An arginine in a loop between helices marks this site, flanked by a lysine and an aspartate, with a second arginine and a hydrophobic patch on the preceding helix. The target is a bacterial protein containing a putative catalytic core domain of the NTP pyrophosphohydrolase MazG, and the binder is an antibody Fv. All structures and binding effects here, however plausible, are computed rather than measured.

Target sequence: MSNIYEDAVEKFGKDHQLLVTAEELSEAAVKIIQLVNRKRDVEDELIEELADCIIMLRQCKVIYGAELDAAVDRKLKKVAGHVYGS

Starting design: VH: QVQLVQSGAEVKKPGASVKVSCKASGYDDDSLDINWVRQAPGQGLEWMGWIFPSIGIANYAQKVQGRVTMTADTSTSTAYMDLRSLRSDDTAVYYCARLTPVEDDGYFGVLGVWGQGTTVTVSS VL: DIVMTQTPLSLSVTPGQPASISCKSSQSVVNKKGYNYLYWYLQKPGQPPQLLIYEASKRFSGVPDRFSGSGSGTDFTLKISRVEAEDVGIYYCMQGYEEPETFGQGTKVEIK

Folding the sequences together gives this model.
Amino acid sequence: MSNIYEDAVEKFGKDHQLLVTAEELSEAAVKIIQLVNRKRDVEDELIEELADCIIMLRQCKVIYGAELDAAVDRKLKKVAGHVYGS
Amino acid sequence: QVQLVQSGAEVKKPGASVKVSCKASGYDDDSLDINWVRQAPGQGLEWMGWIFPSIGIANYAQKVQGRVTMTADTSTSTAYMDLRSLRSDDTAVYYCARLTPVEDDGYFGVLGVWGQGTTVTVSS
Amino acid sequence: DIVMTQTPLSLSVTPGQPASISCKSSQSVVNKKGYNYLYWYLQKPGQPPQLLIYEASKRFSGVPDRFSGSGSGTDFTLKISRVEAEDVGIYYCMQGYEEPETFGQGTKVEIK
Repeated sequence: MSNIYEDAVEKFGKDHQLLVTAEELSEAAVKIIQLVNRKRDVEDELIEELADCIIMLRQCKVIYGAELDAAVDRKLKKVAGHVYGS
Repeated sequence: QVQLVQSGAEVKKPGASVKVSCKASGYDDDSLDINWVRQAPGQGLEWMGWIFPSIGIANYAQKVQGRVTMTADTSTSTAYMDLRSLRSDDTAVYYCARLTPVEDDGYFGVLGVWGQGTTVTVSS
Repeated sequence: DIVMTQTPLSLSVTPGQPASISCKSSQSVVNKKGYNYLYWYLQKPGQPPQLLIYEASKRFSGVPDRFSGSGSGTDFTLKISRVEAEDVGIYYCMQGYEEPETFGQGTKVEIK
């Protein structure tokens, strides 16, 4: 049984879902700038946009599979070095 | 202190486009948004939107959405406002204004530094 | 959009006398952290707007202390304790609480 992310990529297509991902990332960026530079009451809206970003990034994981997972693992080791100093 | 210097006056016909530049001199920070505000003759001030230079993300007022593009060239510390499909009611002085931080160690700020204005006249 | 309403729209003042300008917003301009997103600008003849007051009552750098702002929520006042010749121009209130940021209609201050 496929999951919702696999079904969405199959139904709408890879290129379409990548373009939707770009749109959601841009919308989240606007909310972050409003929050940080103007201290606006956009945290609830930012959470909604971040949720949309996470959903779309999970579809990117369907598209790119193990190659994306490996890149995340490499990046996390680098992050651990900065956070923990080892 | 940063100063903002805008491009010179423009005379345009209806249907044309105009591109106004806003160059920062002195210290500038690409993580402080540049806002655009216009003022029609004898009228008040109208906010048009902002550009966040470091990644080129902009947000526009709905009344000009679809006709305006705001961009930035961080290598020259210059922001641009491009307004298309000009109408006579776009005749105005166009100002850029830079966010000025008011807290230590932060990016929260106010529109404290303004350019001198650029007069755009749209007439047949 | 938030509508900003200024009163009066025109004010003629004898030099050295006080002036007061009211600004009302159609809804509260205070964020969850308690910031009043109310600003006052002066536009002198032939000049760009210059910021006088931010956060309803804080004077921007270089602004003389004869300018003071007060109010919270929806009702705001700018006071000039003693009007000088250099204070002539159009005063605008502005809200920065939400986009589009909006300005009042302006109050023209002249010397008698």

Binder residues are marked HC (heavy chain) or LC (light chain), and unmarked residues belong to the target. Numbering is sequential along each chain. The starting design is the first lead.

## Mutant 1

Is HC E103V with HC F108Q predicted to outperform the starting design?

Result: No, it is predicted to underperform. In CDR-H3, HC E103 forms a salt bridge with target K39, while HC F108 rests against R38 and K39. Valine makes no lasting contact, and glutamine reaches only K39. Either loss could explain the decline.

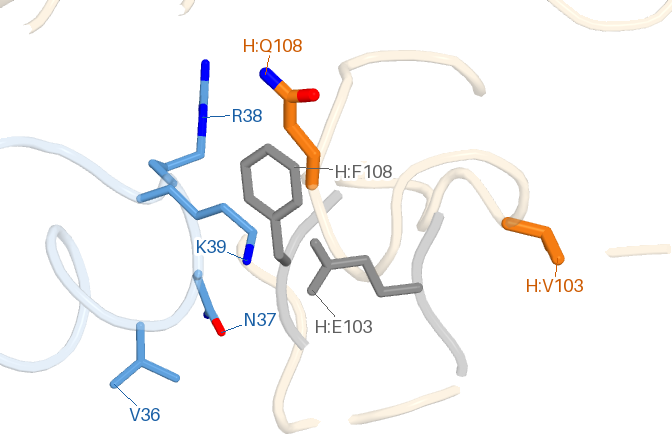
HC E103V and HC F108Q beside target V36 to K39, with old side chains gray, new ones orange and target residues blue. In every panel, a dashed line is a polar contact in that particular model; the text goes by what most predictions agree on, which may be fewer bonds.

## Mutant 2

Is HC Y107F likely to make the binder stickier?

Result: No, predicted binding is about the same. This CDR-H3 tyrosine only grazes V36 and N37. Without the hydroxyl, the ring settles against hydrophobic V36, apparently to little benefit, and tyrosine stays.

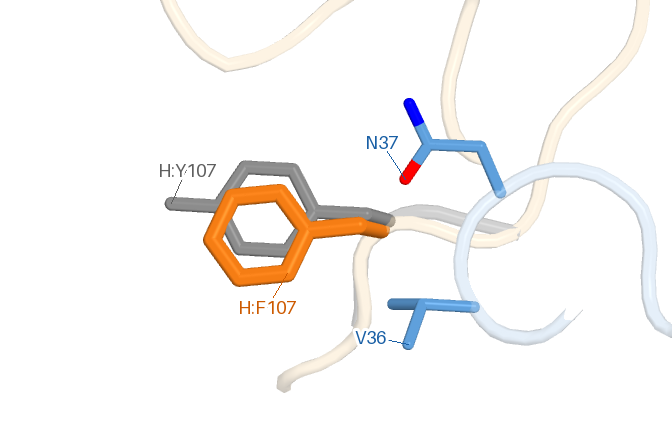
HC Y107F beside target V36 and N37.

## Mutant 3

How does LC Y35V affect binding strength?

Result: Predicted binding strength decreases. This CDR-L1 tyrosine has no persistent target contact in the current lead, and the mutant cannot be placed reliably, so contacts do not explain the loss.

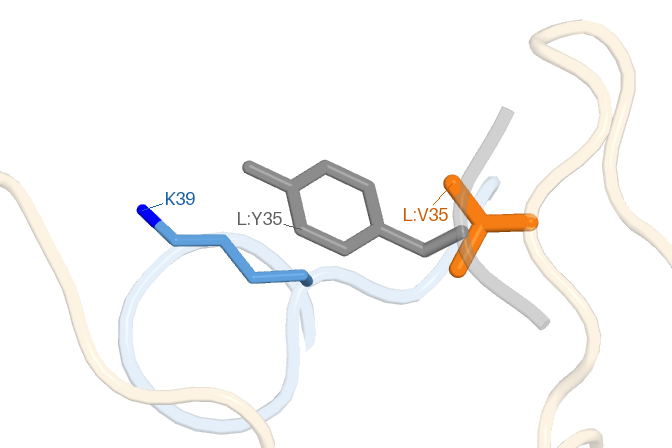
LC Y35V beside target K39.

## Mutant 4

Should we expect HC N59E to boost binding?

Result: No, expect little change. Asparagine and glutamate both lie against V30 from CDR-H2, and a valine offers the new charge no partner. Nearby, HC I57 loses its contact with I33. The mutation is not kept.

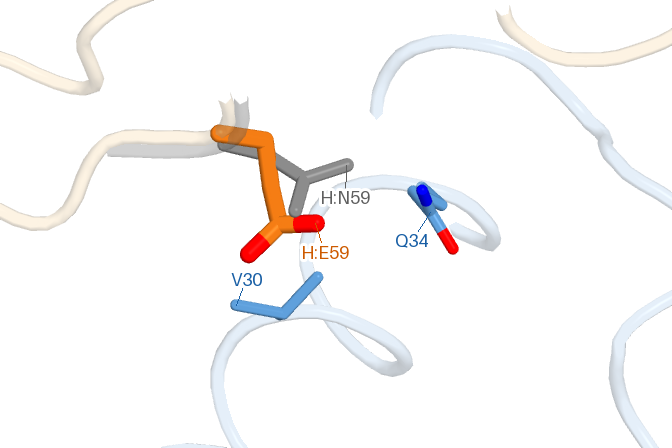
HC N59E beside target V30 and Q34.

## Mutant 5

What is the binding outcome of HC L99F?

Result: Predicted binding is impaired. The CDR-H3 leucine sits against N37, whereas the mutant has no dependable bound structure. A larger, rigid ring may fit this space poorly. The starting design remains the current lead.

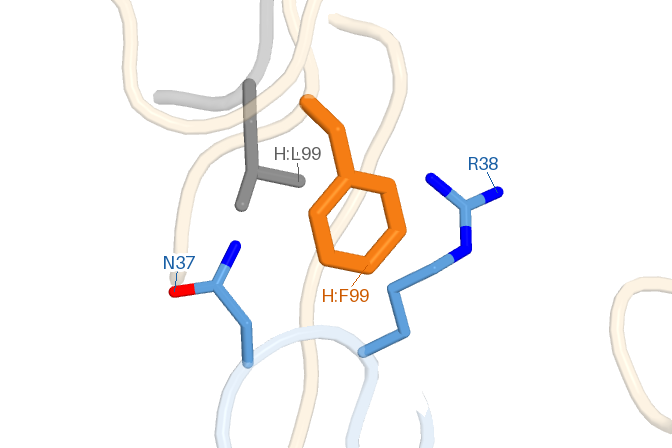
HC L99F beside target N37 and R38.

## Mutant 6

Does HC F108Y outperform the current lead?

Result: Yes, it is predicted to bind better, and it becomes the current lead. Tyrosine preserves the ring's packing against R38 and K39 and adds a hydroxyl that may suit these polar surroundings.

The neighbours also shift. The HC Y107 backbone gains a hydrogen bond to N37 as HC S31 and HC D33 lose theirs, while LC N31 now packs against D41 and LC Y37 against K39. The benefit may therefore be partly indirect.

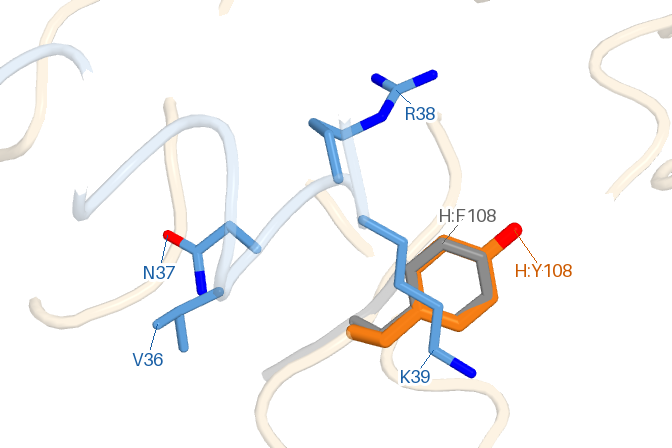
HC F108Y beside target V36 to K39.

## Mutant 7

Are HC F52L and LC E101D together likely to make the binder stickier?

Result: No, it is predicted to be far less sticky. In the current lead, HC F52 in CDR-H2 covers I33, and LC E101 in CDR-L3 forms salt bridges with R38 and R40. The mutant yields no trustworthy pose. Smaller side chains might weaken either patch, but this pair cannot show which mutation is responsible.

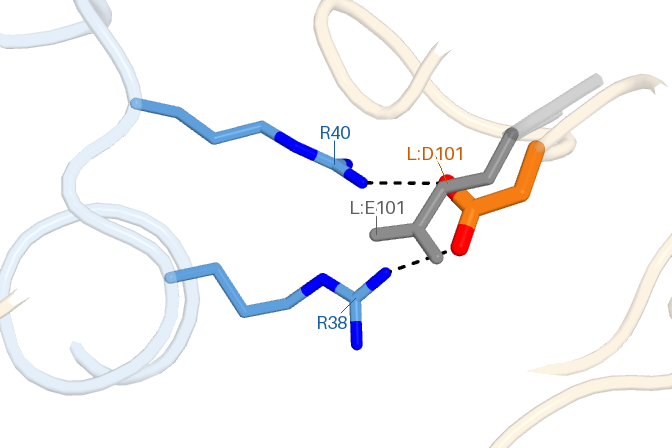
LC E101D beside target R38 and R40.

## Mutant 8

What is the impact of LC E98Q with LC E101D?

Result: Predicted binding strength increases, and both CDR-L3 mutations are carried forward. LC D101 retains the salt bridges to R38 and R40, and LC Q98 brushes R40, where glutamate had no stable contact. The backbones of HC S31 and HC D33 gain hydrogen bonds to N37, and LC Y97 gains one to D41. Meanwhile, LC K32 releases D41 and LC N31 loses its bond to the K39 backbone.

Neither mutation can take sole credit. Since aspartate is tolerated here, suspicion in mutant 7 falls on HC F52L or on that combination.

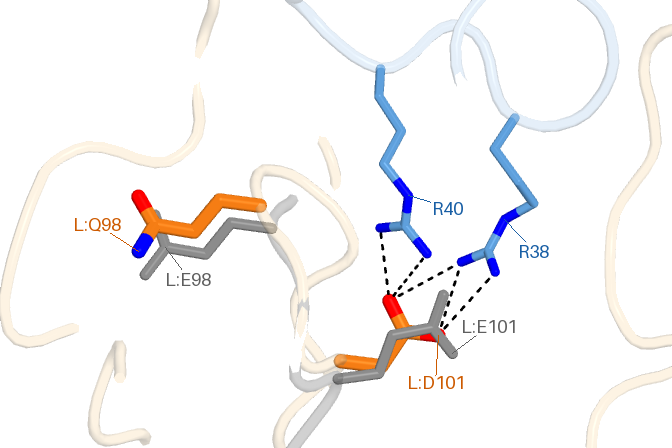
LC E98Q and LC E101D beside target R38 and R40.

## Mutant 9

Should we expect a boost from LC Y35N with LC G96K?

Result: No, expect a steep decline. In the current lead, LC Y35 now packs against K39 and hydrogen-bonds to it, while the backbone of LC G96 in CDR-L3 bonds to R40. The mutant's placement is uncertain. Losing the ring could hurt, as could crowding a positive lysine beside the target's arginines.

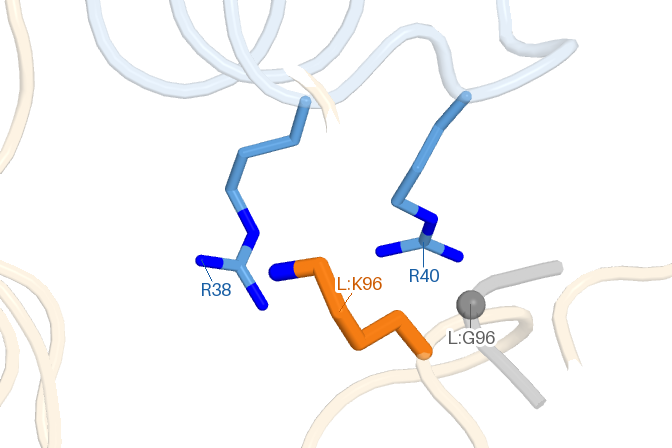
LC G96K beside target R38 and R40.

## Mutant 10

How does binding fare with HC I57V?

Result: Predicted binding is impaired. The CDR-H2 isoleucine leans on I33, and valine touches both A29 and I33, so the contacts alone do not explain the decline. With one carbon fewer, valine may cover the hydrophobic surface less snugly.

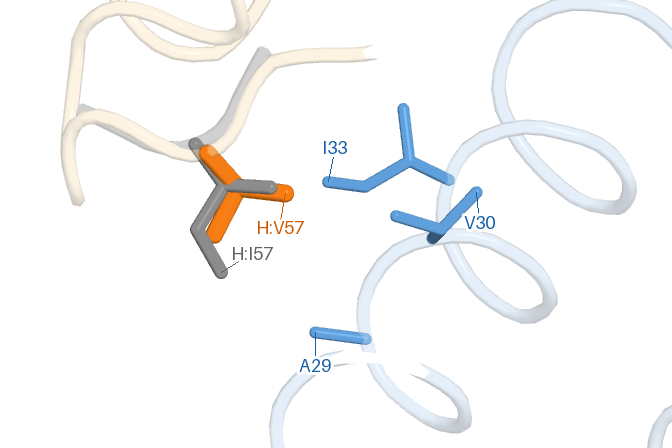
HC I57V beside target A29, V30 and I33.

## Mutant 11

Does HC S31R bind better than the current lead?

Result: Yes, it is predicted to do so, and it is kept. Both residues hydrogen-bond to N37 through the CDR-H1 backbone, and the arginine side chain finds no evident partner. Elsewhere, HC Y108 gains a backbone-to-backbone hydrogen bond with V36, while HC Y107 stops packing there. The gain may come from this adjustment of CDR-H3.

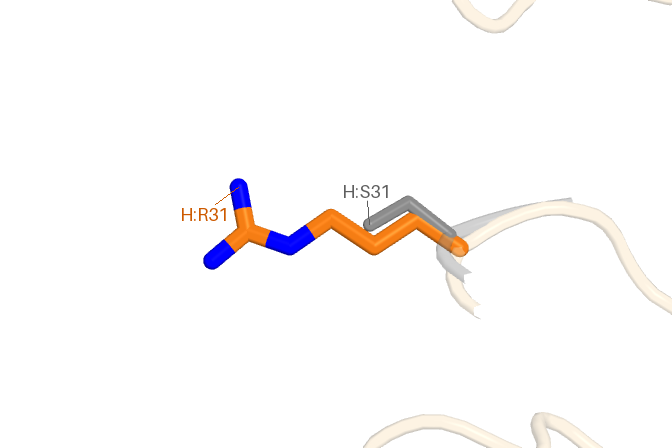
HC S31R, with no target residue near enough to be drawn.

## Mutant 12

Is HC Y108I likely to make the binder stickier?

Result: No, it is predicted to be much less sticky. Isoleucine still meets K39 but loses the tyrosine's packing against R38 and its backbone bond with V36. HC D33 also lets go of N37, and the salt bridge from HC E103 to K39 breaks. A branched side chain seems a poor substitute for a flat ring lying across long, positively charged residues.

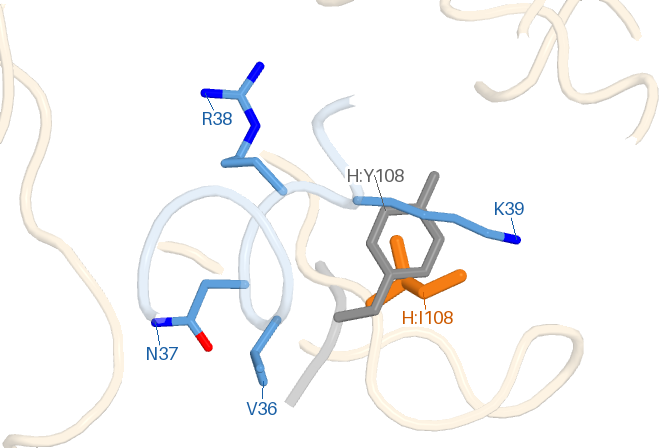
HC Y108I beside target V36 to K39.

## Mutant 13

How do HC A58Y and HC Y108N together affect binding strength?

Result: Predicted binding strength falls sharply. HC position 58 in CDR-H2 only skims V30 with either side chain, although HC I57 gains contact with A29 and V30. HC N108 keeps the V36 bond and K39 packing but loses R38, and HC D33 and HC Y107 lose their hold on N37. The mutations are not separated, but every nonaromatic residue tried at HC position 108 gives up R38, suggesting that the ring matters.

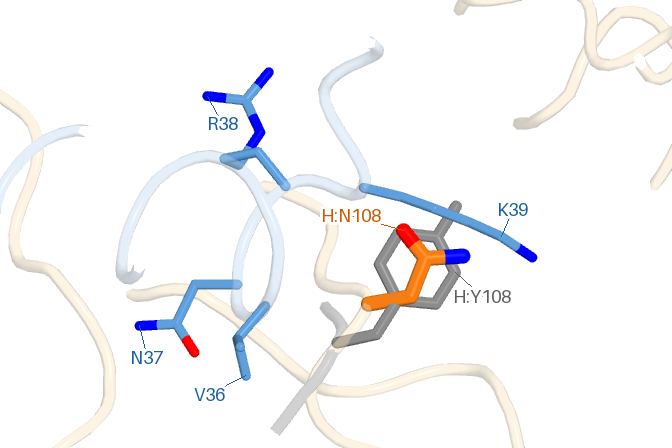
HC Y108N beside target V36 to K39.

## Mutant 14

Should we expect LC G96Q to boost binding?

Result: No, expect a large decline. Glutamine keeps the backbone bond to R40, and both it and HC N35 gain hydrogen bonds to R38. However, HC D33 trades its packing and backbone bond with N37 for a side-chain bond, and HC Y107 loses its bond to N37. Extra bulk in place of glycine may disturb the fit more than new bonds can repay, which would also fit mutant 9.

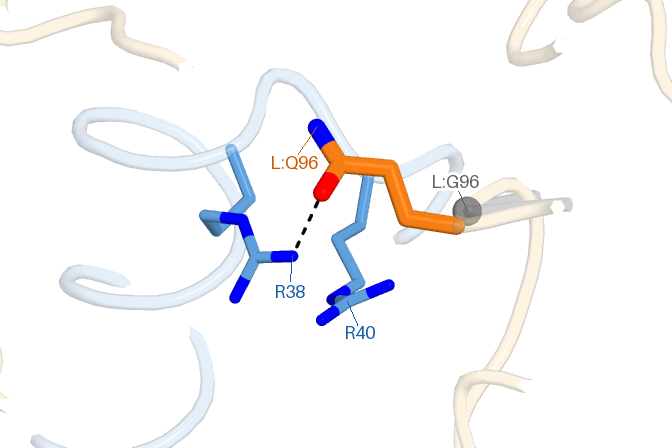
LC G96Q beside target R38 and R40.

## Mutant 15

What is the binding outcome of HC D33T with LC Y97K?

Result: Predicted binding improves, and both mutations are kept. LC Y97 in CDR-L3 packs against D41 and hydrogen-bonds to it. Lysine maintains the packing, bonds backbone to backbone and adds a salt bridge. In CDR-H1, HC T33 keeps the backbone bond to N37 without the aspartate's packing. Charge pairing with D41 is an attractive explanation, but neither mutation is tested alone.

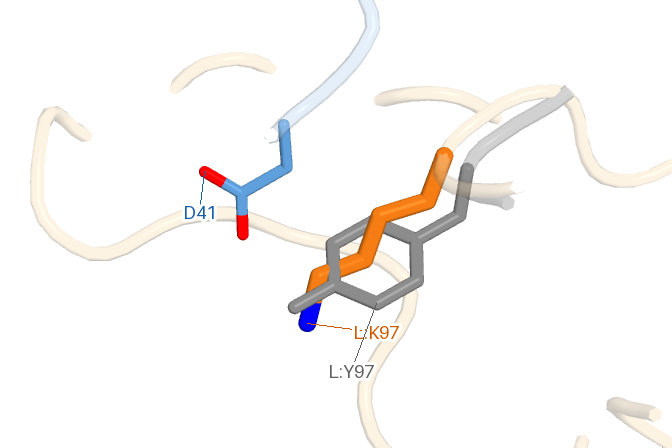
LC Y97K beside target D41.

## What the target wants

Mutant 15 is the best design overall and is predicted to bind far better than the start. It carries HC S31R, HC D33T, HC F108Y, LC Y97K, LC E98Q and LC E101D.

Final design: VH: QVQLVQSGAEVKKPGASVKVSCKASGYDDDRLTINWVRQAPGQGLEWMGWIFPSIGIANYAQKVQGRVTMTADTSTSTAYMDLRSLRSDDTAVYYCARLTPVEDDGYYGVLGVWGQGTTVTVSS VL: DIVMTQTPLSLSVTPGQPASISCKSSQSVVNKKGYNYLYWYLQKPGQPPQLLIYEASKRFSGVPDRFSGSGSGTDFTLKISRVEAEDVGIYYCMQGKQEPDTFGQGTKVEIK

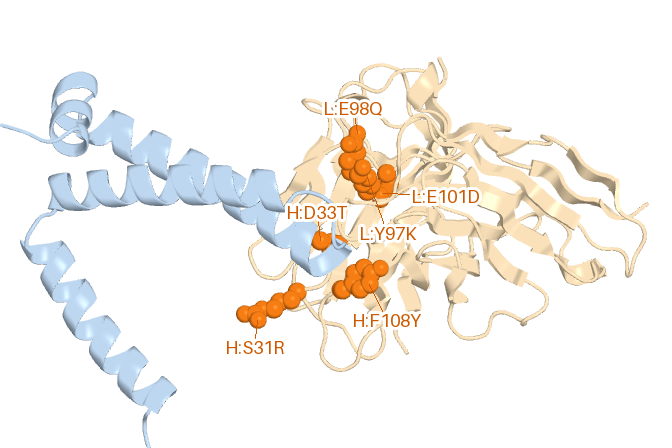
The final complex, with the target pale blue, the binder pale orange and side chains that differ from the start as orange spheres.

The predictions favor matching charges from R38 to D44. LC D101 pairs with R38 and R40, LC E99 with R40, and HC E103 with K39. On the acidic side, LC K97, LC K33 and LC K32 meet D41, E43 and D44, respectively.

They also favor an aromatic ring at HC position 108, preferably tyrosine, across R38 and K39, with LC Y35 and LC Y37 alongside K39. N37 is held by the backbones of HC R31, HC T33, HC Y107 and HC G109, while HC W50 and HC F52 cover the hydrophobic patch formed by V30 and I33.

The predictions argue against enlarging LC G96 or HC L99, shortening HC I57, or removing the ring at HC Y108, LC Y35 and, less certainly, HC F52. An added contact seems worthwhile only when the surrounding fit survives.